An antibody against this bacterial protein, which contains an RNA polymerase sigma factor 54 DNA-binding domain, faces a mixed chemical problem. The site spreads over helices and loops where acidic, basic and aliphatic side chains lie close together, so a binder must cover nonpolar surface without stranding the charges beside it.

The target sequence: MVNKDGDEISTIEIKKTLKLIIESEDKAKPLSDIELSENLSNKGYKVARRTVSKYREQLDIPVARLRKELQ

The starting Fv: VH: EVQLVQSGAEVKKPGESLKISCKGSGYSFTNVLLGWVRQMPGKGLEWMGDIYIGDLRTYYSEKFKVQVTISADKSISTAYLQWSSLKASDTAMYYCARSANSNQLAYAYWGQGTLVTVSS VL: DIVMTQTPLSLSVTPGQPASISCRSSQSLLNDDDIELLHWYLQKPGQSPQLLIYEASNRAEGVPDRFSGSGSGTDFTLKISRVEAEDVGVYYCMQNLQLPDTFGQGTKVEIK

Folding the sequences together gives this model.
């Protein structure tokens, strides 16, 4: 936690929120990165889809297809 | 760098079991999608199914779903394709292939193939 | 299942001339992130398939720039700007948008 501009703190908070959203998602219909971006925006975080993809990768969380649970 | 090395050619009789392997080396074997692809002699490529190495979940093409079992052992970086009872119609080349990572799921790396011959 | 239809199924090309292969899918291959999940593979004689193009237009590592991919939705094209002897083999398109993954029938490219 070193960024004096607050960007690092904001990134940590966004990644935590992103992880929680994914953990609570319906695994039959996992959220796309666009949908995750929309969810973050609804919680007050302005995060573009490409940034969501980057953060998800940094958290070692795979794309929606690989999170989908089938019968 | 990334390599998939498959087990050697097999000559079997109808009704016998078989388990072929695909061993990954080099870069990480975790958090990738690994698929099995059949090619019958003189024919095109057929997707059989896959396994996500991260959680070992599998999906099968309907054609192959009761014919084969896909599995993996993460501790030795190896995936398997297994038949309980081979048929002559199982004679084919079998490829394993894997994604580059958990985000880009096209098959970036392919094994050398395992020729399986099933005859009386 | 998404049906992938390639045309032509066979192509005979004079060395140095361009080649074009079409792949049509029975439904759109655009995913919810606006990525086209259409990929191209080449299987040279006696070899394993190799990835040429992923996500419609991106060349895989080590693939020469004479190969290019284009298209969207249901219509995709692989182009070889100048065919070389090493380009002979069978080209396959493949989708991984919807399980089960499916391949096209293949296009055999030969030098005439």
């Amino acid at each position: 936690m070193v960024n004096k501009d607050g960007d690092e703190i904001s990134t940590i908070e966004i990644k935590k929120t992103l992880k929680l959203i994914i953990e609570s998602e319906d695994k039959a219909k996992p959220l796309s990165d666009i949908e995750l971006s929309e969810n973050l925006s609804n919680k007050g975080y302005k995060v573009a889809r490409r940034t969501v993809s980057k953060y998800r990768e940094q958290l070692d969380i795979p794309v929606a297809r690989l999170r989908k649970e089938l019968q | 760098e990334v390599q998939l090395v498959q087990s050697g050619a097999e000559v079997k009789k109808p009704g016998e079991s078989l388990k072929i392997s695909c061993k990954g080396s080099g870069y990480s074997f975790t958090n990738v999608l690994l698929g099995w692809v059949r090619q019958m002699p003189g024919k095109g490529l057929e997707w059989m199914g896959d396994i996500y190495i991260g959680d070992l979940r599998t999906y099968y093409s309907e054609k192959f779903k009761v014919q084969v079992t896909i599995s993996a052992d993460k501790s030795i970086s190896t995936a398997y394709l297994q038949w309980s009872s081979l048929k002559a119609s199982d004679t084919a080349m079998y490829y394993c292939a894997r994604s580059a990572n958990s985000n880009q799921l096209a098959y970036a790396y392919w094994g050398q193939g395992t020729l399986v011959t099933v005859s009386s | 299942d998404i049906v992938m239809t390639q045309t032509p199924l066979s192509l005979s090309v004079t060395p140095g001339q361009p080649a074009s292969i079409s792949c049509r899918s029975s439904q759109s291959l655009l995913n919810d992130d606006d990525i086209e999940l259409l990929h191209w593979y080449l299987q040279k004689p006696g070899q394993s398939p190799q990835l040429l193009i992923y996500e419609a237009s991106n060349r895989a590592e080590g693939v020469p720039d004479r190969f290019s991919g284009s298209g969207s939705g249901t219509d995709f094209t692989l182009k070889i700007s100048r065919v070389e002897a090493e380009d002979v083999g069978v080209y396959y398109c493949m989708q991984n948008l919807q399980l089960p993954d499916t391949f096209g029938q293949g296009t055999k490219v030969e030098i005439k």

All structures and effects on binding described here are inferred by computation, not observed in experiments. Heavy and light chain residues carry the prefixes H: and L:, target residues have none, and numbering is sequential along each chain. Each mutant is compared with its parent, the best design so far.

## Mutant 1

Substituting R to K at position H:57, S to Q at H:102 and A to G at H:108 is predicted to be neutral. H:K57 trades arginine's hydrogen bonds to the L66 and K68 backbone for a salt bridge with E69. H:Q102 keeps serine's contacts with P62 and the V63 backbone and adds a hydrogen bond to D60, while H:108 stays out of steady contact. Gains and losses may cancel, and the parent stays.

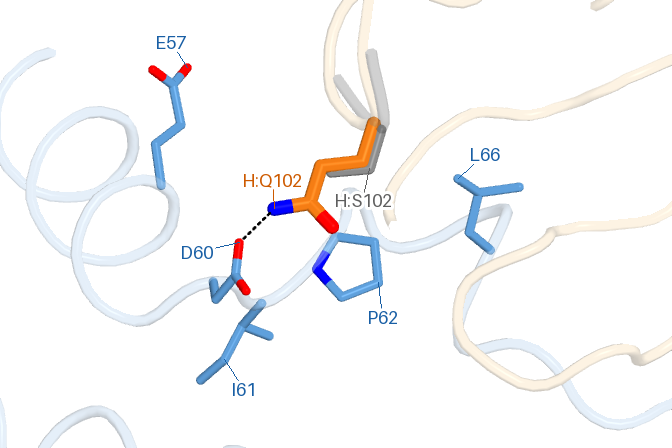
S to Q at H:102 near D60 and P62, with the old side chain gray, the new one orange and target residues blue. Each close-up shows one of several predicted models, with close polar atoms joined by dashes; the text counts only contacts that most of the models share.

## Mutant 2

With L to S at position H:33 and R to E at H:57, predicted affinity falls steeply. The mutant cannot be placed reliably on the target, so we must reason from the parent. Serine probably uncovers L66, against which H:L33 rests, and glutamate cannot donate the hydrogen bonds that H:R57 offers the target backbone.

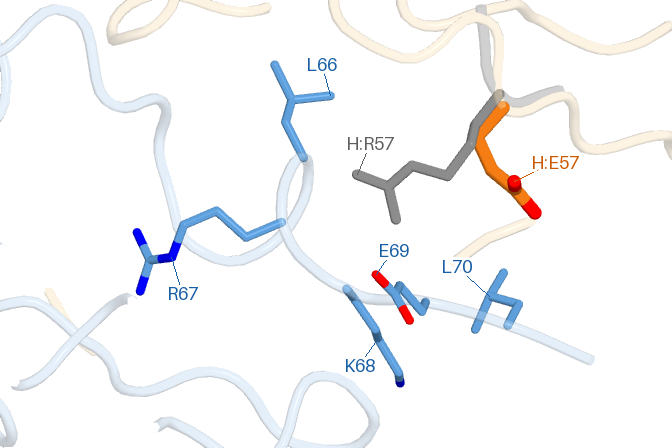
R to E at H:57, overlaid on the parent's pose beside L66, K68 and E69.

## Mutant 3

D to F at position L:33 and D to Y at L:34 give a large predicted loss, with no dependable model of the complex. In the parent, L:D33 accepts hydrogen bonds from the backbone of target D33 and I34, despite the nearby D33 carboxylate, while L:D34 only grazes I34. Phenylalanine removes the like charge but cannot make those bonds, which may matter more.

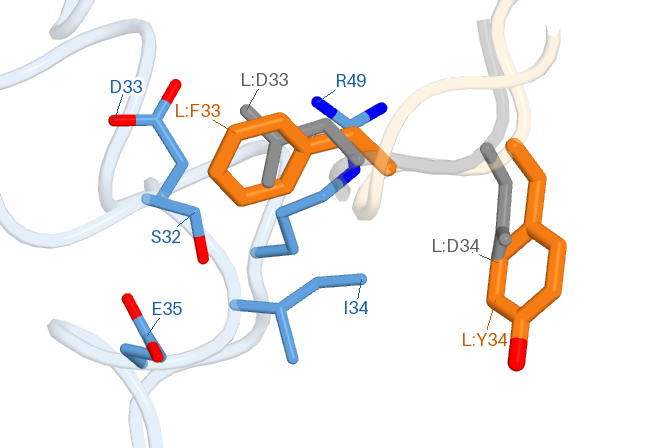
D to F at L:33 and D to Y at L:34, overlaid on the parent's pose near target D33, I34 and R49.

## Mutant 4

The mutant with Y to M at position H:52, Y to K at H:59 and L to Y at L:99 is expected to be a much weaker binder. The parent residues cover P62 and L66, L70, and R65, respectively. Disturbing so much packing at once could explain the loss, though the new geometry is uncertain.

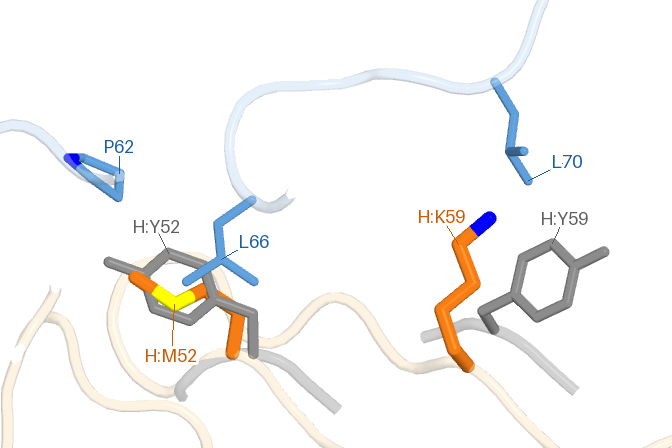
Y to M at H:52 and Y to K at H:59, with P62, L66 and L70.

## Mutant 5

Together, R to W at position H:57, L to Y at H:105 and D to Q at L:33 are expected to reduce affinity sharply. No trustworthy arrangement emerges. H:R57 and L:D33 both hold target backbone in the parent, and tyrosine may be too bulky where H:L105 meets V63 and L66, so any of these could be responsible.

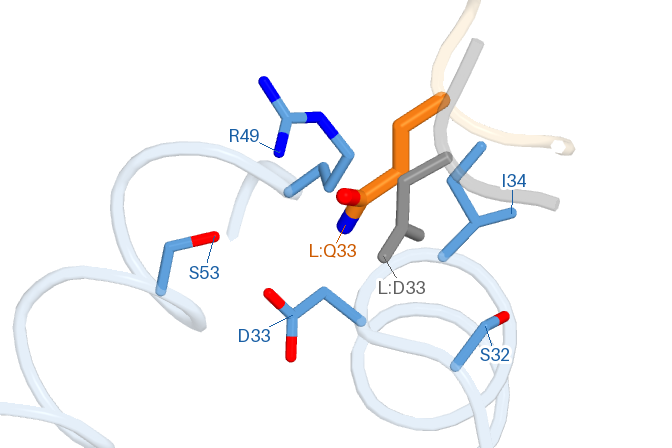
D to Q at L:33, overlaid on the parent's pose near target S32, D33, I34 and R49.

## Mutant 6

Combining Y to R at position H:52, R to M at H:57 and S to Y at H:102 is predicted to be deleterious. The binding mode is unclear. Arginine would put charge where H:Y52 covers P62 and L66, methionine would forfeit H:R57's hydrogen bonds, and H:Y102 might crowd P62.

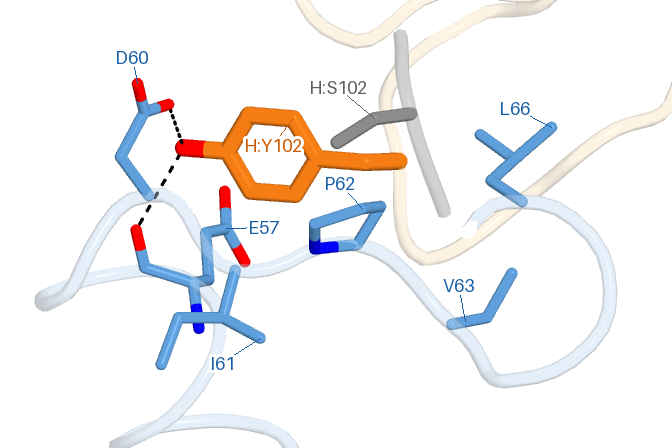
S to Y at H:102, with D60, P62 and V63.

## Mutant 7

With N to T at both positions H:101 and H:103, predicted affinity rises. H:N101 has no steady partner, whereas H:T101 hydrogen bonds to E57. H:T103 preserves asparagine's hydrogen bonds to R56 and E57, although it gives up contact with V63. Compact hydroxyl side chains seem to suit this charged helix, but their contributions cannot be separated. Both are carried forward in the new parent.

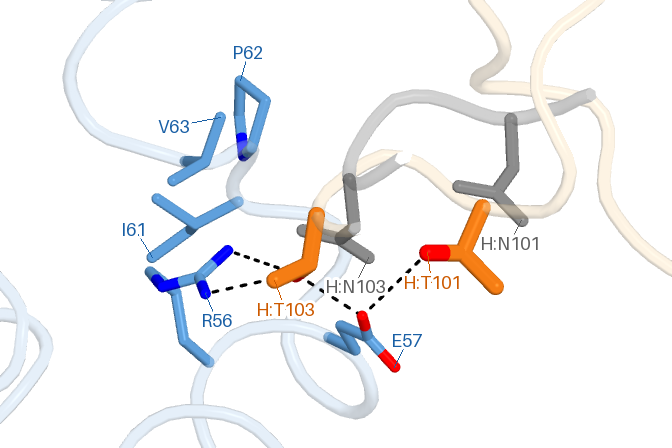
N to T at H:101 and H:103, with R56, E57 and V63.

## Mutant 8

R to K at position H:57, I to Y at L:35 and N to Y at L:96 bring a large predicted loss and leave the complex poorly defined. Lysine is tolerated in mutant 1, so suspicion falls on the tyrosines. L:I35 only skims R49, and L:N96 bonds to R65 through its backbone, which a bulky ring might displace.

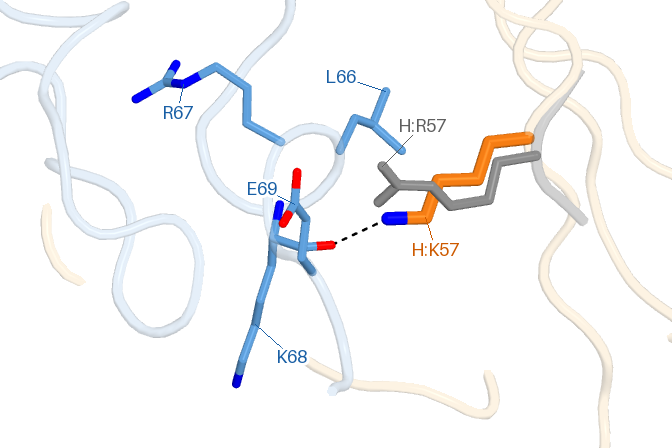
R to K at H:57, with L66, K68 and E69.

## Mutant 9

Pairing T to R at position H:103 with D to N at L:33 is predicted to be strongly deleterious. Without a reliable structure, the explanation is tentative. Arginine would bring bulk and positive charge toward R56, where threonine forms a hydrogen bond. Asparagine keeps aspartate's shape but is generally a weaker acceptor for backbone NH groups like those of target D33 and I34.

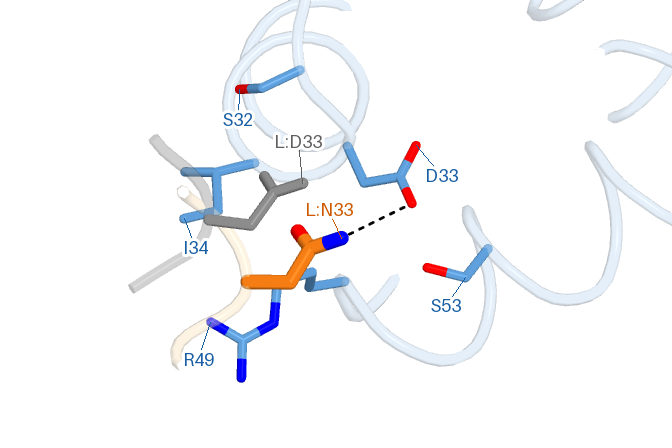
D to N at L:33, with target S32, D33, I34 and R49.

## Mutant 10

After D to E at position L:32 and N to E at L:96, predicted affinity falls. L:D32 merely brushes S32 and I34, but the longer glutamate approaches the like charge of E35. L:E96 loses the backbone hydrogen bond to R65. These costs apparently outweigh new packing of H:T101 against E57 and H:T103 against V63.

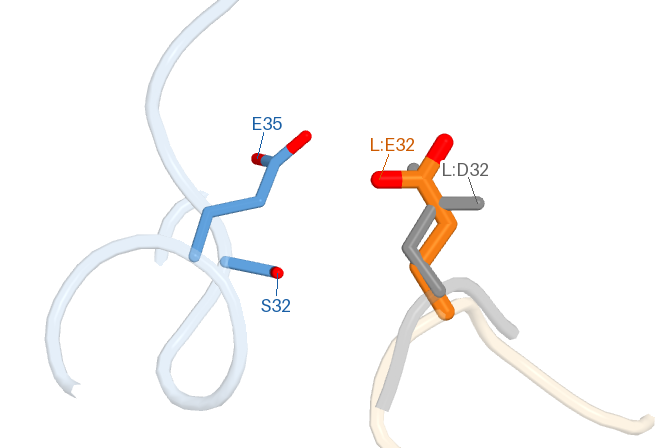
D to E at L:32, with S32 and E35.

## Mutant 11

R to Q at position H:57, T to E at H:101 and D to N at L:33 are expected to make a far weaker binder, whose placement is unresolved. Glutamate would face E57, formerly threonine's hydrogen bond partner, and glutamine may not reach the K68 backbone as arginine does. L:N33 again accompanies a large loss, though never in isolation.

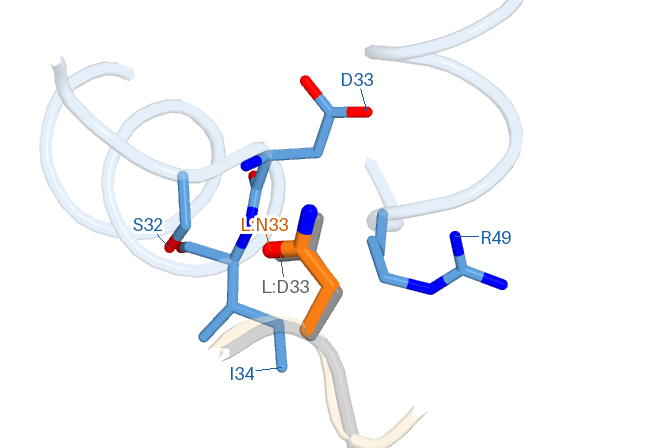
D to N at L:33, overlaid on the parent's pose beside target D33, I34 and R49.

## Mutant 12

S to M at position H:102 and D to L at L:34 are expected to enhance affinity. Methionine keeps the backbone hydrogen bond with V63 and extends the packing from P62 to E57, D60 and I61. L:L34 settles against I34, which aspartate hardly reaches, and H:T103 regains contact with V63. Burying more nonpolar surface is the likely benefit, and this mutant becomes the parent.

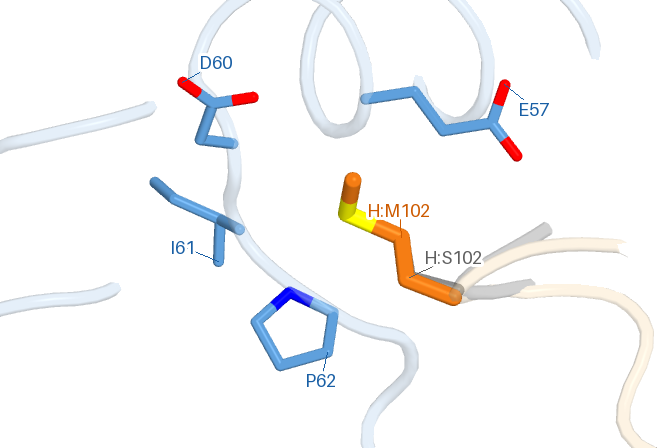
S to M at H:102, with E57, D60, I61 and P62.

## Mutant 13

L to I at position H:34, A to L at H:100 and L to V at L:99 yield a predicted gain. L:V99 rests against L70, where leucine has only glancing contact with R65 and L70. Neither heavy chain position steadily touches the target before or after, but they may reshape the loops. H:N31 now meets D60 and H:Y59 bonds to the R65 and K68 backbone, while H:R57 releases K68 and H:M102 leaves I61. All three substitutions pass into the new parent.

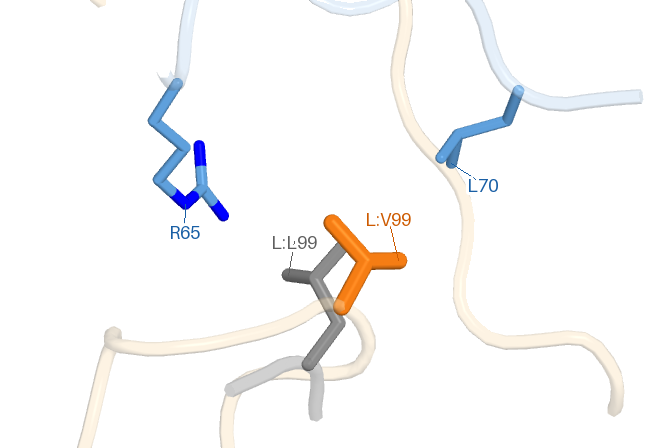
L to V at L:99, with R65 and L70.

## Mutant 14

With L to Q at position H:105 and L to R at L:97, predicted affinity falls heavily, and no convincing complex forms in the model. Glutamine would put a polar amide where H:L105 lies against V63, R65 and L66. L:L97 sits at the fringe of R65, which could repel an arginine.

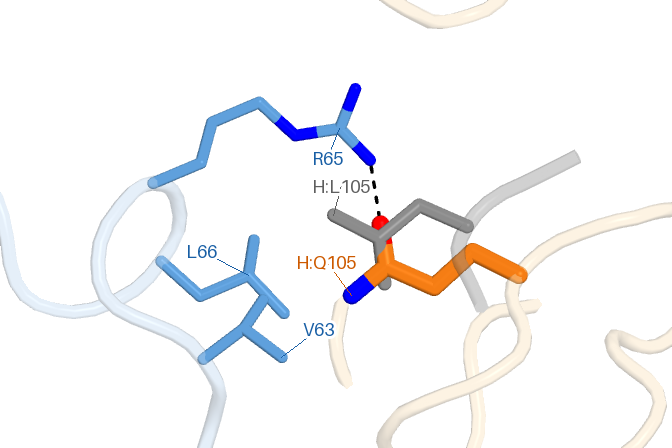
L to Q at H:105, with V63, R65 and L66.

## Mutant 15

D to N at position H:55, T to N at H:103 and D to T at L:101 are expected to reduce affinity. H:N55 gains only a faint contact with L66, and H:N103 retains the bonds to R56 and E57. The likelier cause is the lost salt bridge from L:D101 to R65. H:Y59 also lets go of L70 and the R65 and K68 backbone.

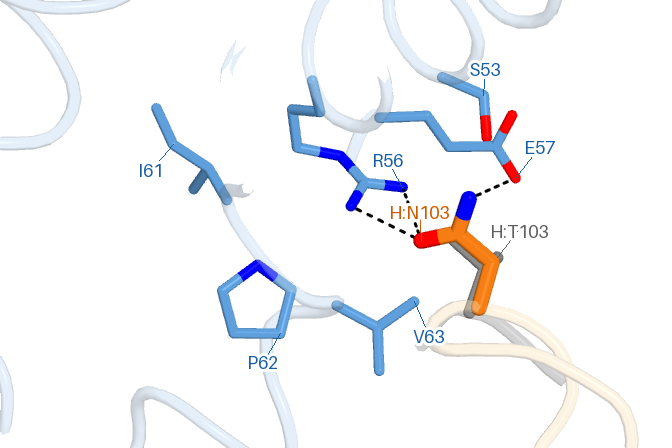
T to N at H:103, with R56, E57 and V63.

## Mutant 16

M to N at position H:102, T to S at H:103 and D to N at L:101 produce a predicted loss. H:S103 keeps its hydrogen bonds, but H:N102 lacks methionine's contacts with E57 and D60, and L:N101 offers R65 a hydrogen bond in place of a salt bridge. H:Y59 loosens as in mutant 15, and renewed backbone bonds from H:R57 apparently do not compensate.

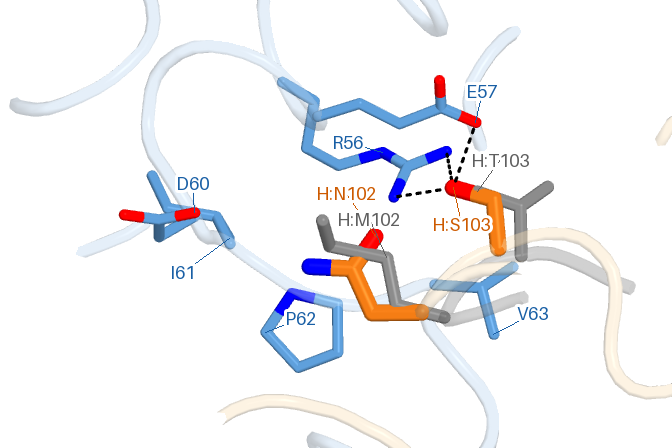
M to N at H:102 and T to S at H:103, with R56, E57, D60 and P62.

## Mutant 17

Y to L at position H:52 and L to I at H:105 leave predicted affinity about level. Both still cover L66, although H:52 gives up P62 and H:105 gives up V63. New bonds from H:N31 and H:R57 to the target backbone may offset these losses and others at H:Y59 and H:T103. The parent is retained.

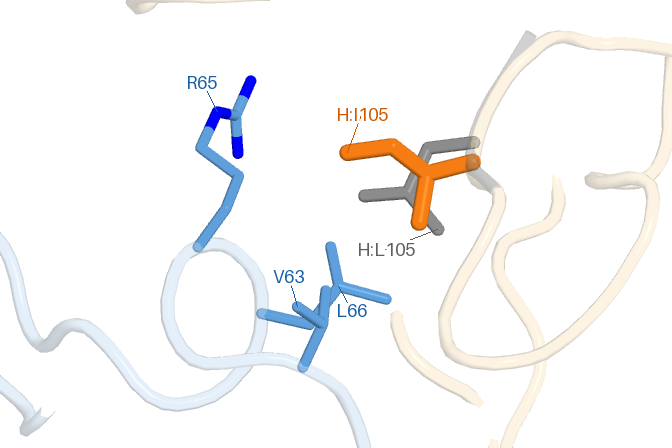
L to I at H:105, with V63, R65 and L66.

## Mutant 18

R to N at position H:57 with D to T at L:32 is predicted to be highly deleterious. Threonine removes the like charge near E35 but scarcely engages S32 and I34. Asparagine loses arginine's salt bridge with E69 and finds no steady replacement, the more plausible source of the loss.

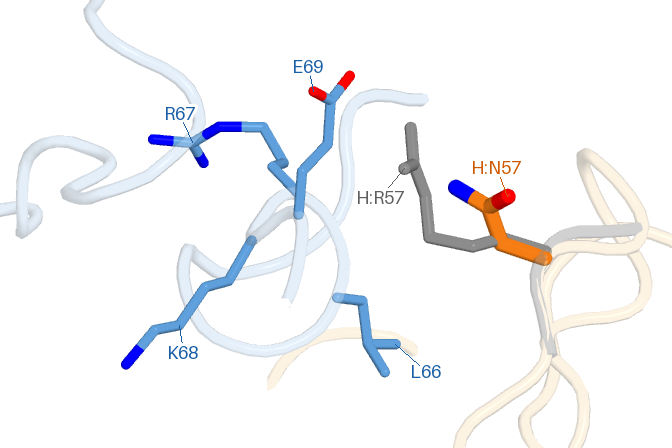
R to N at H:57, with L66, K68 and E69.

## The final design

Mutant 13, which includes the substitutions of mutants 7 and 12, is the best overall. Its interface is modelled with confidence, and it is expected to be a much stronger binder than the starting Fv.

Its sequence: VH: EVQLVQSGAEVKKPGESLKISCKGSGYSFTNVLIGWVRQMPGKGLEWMGDIYIGDLRTYYSEKFKVQVTISADKSISTAYLQWSSLKASDTAMYYCARSLTMTQLAYAYWGQGTLVTVSS VL: DIVMTQTPLSLSVTPGQPASISCRSSQSLLNDDLIELLHWYLQKPGQSPQLLIYEASNRAEGVPDRFSGSGSGTDFTLKISRVEAEDVGVYYCMQNLQVPDTFGQGTKVEIK

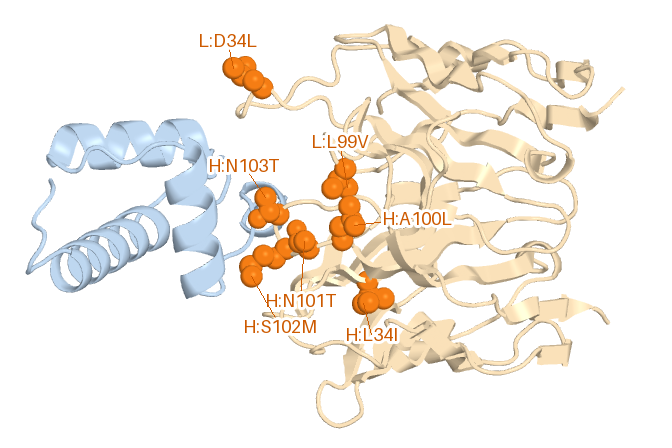
The final complex, with the target pale blue, the binder pale orange and side chains that differ from the start as orange spheres.

## What the target wants

The predictions favor hydrophobic cover for P62, V63 and L66, supplied by H:L33, H:Y52, H:M102 and H:L105, with some freedom of shape at H:52 and H:105. Aliphatic residues at L:34 and L:99 extend that cover to I34 and L70.

Around this packing, they favor acids at H:50 and L:101 for R65, a long basic residue at H:57 near E69, and small hydrogen bonding side chains at H:101 for E57 and at H:103 for R56 and E57. Aspartate at L:33 and tyrosine at H:59 hold the target backbone.

Because substitutions always come in groups, each preference is an inference. On that footing, the predictions argue against polar replacements over L66, neutralizing L:D33, L:D101 or H:R57, adding bulky rings around R65, and pushing like charges toward E35, R56, E57 or R65.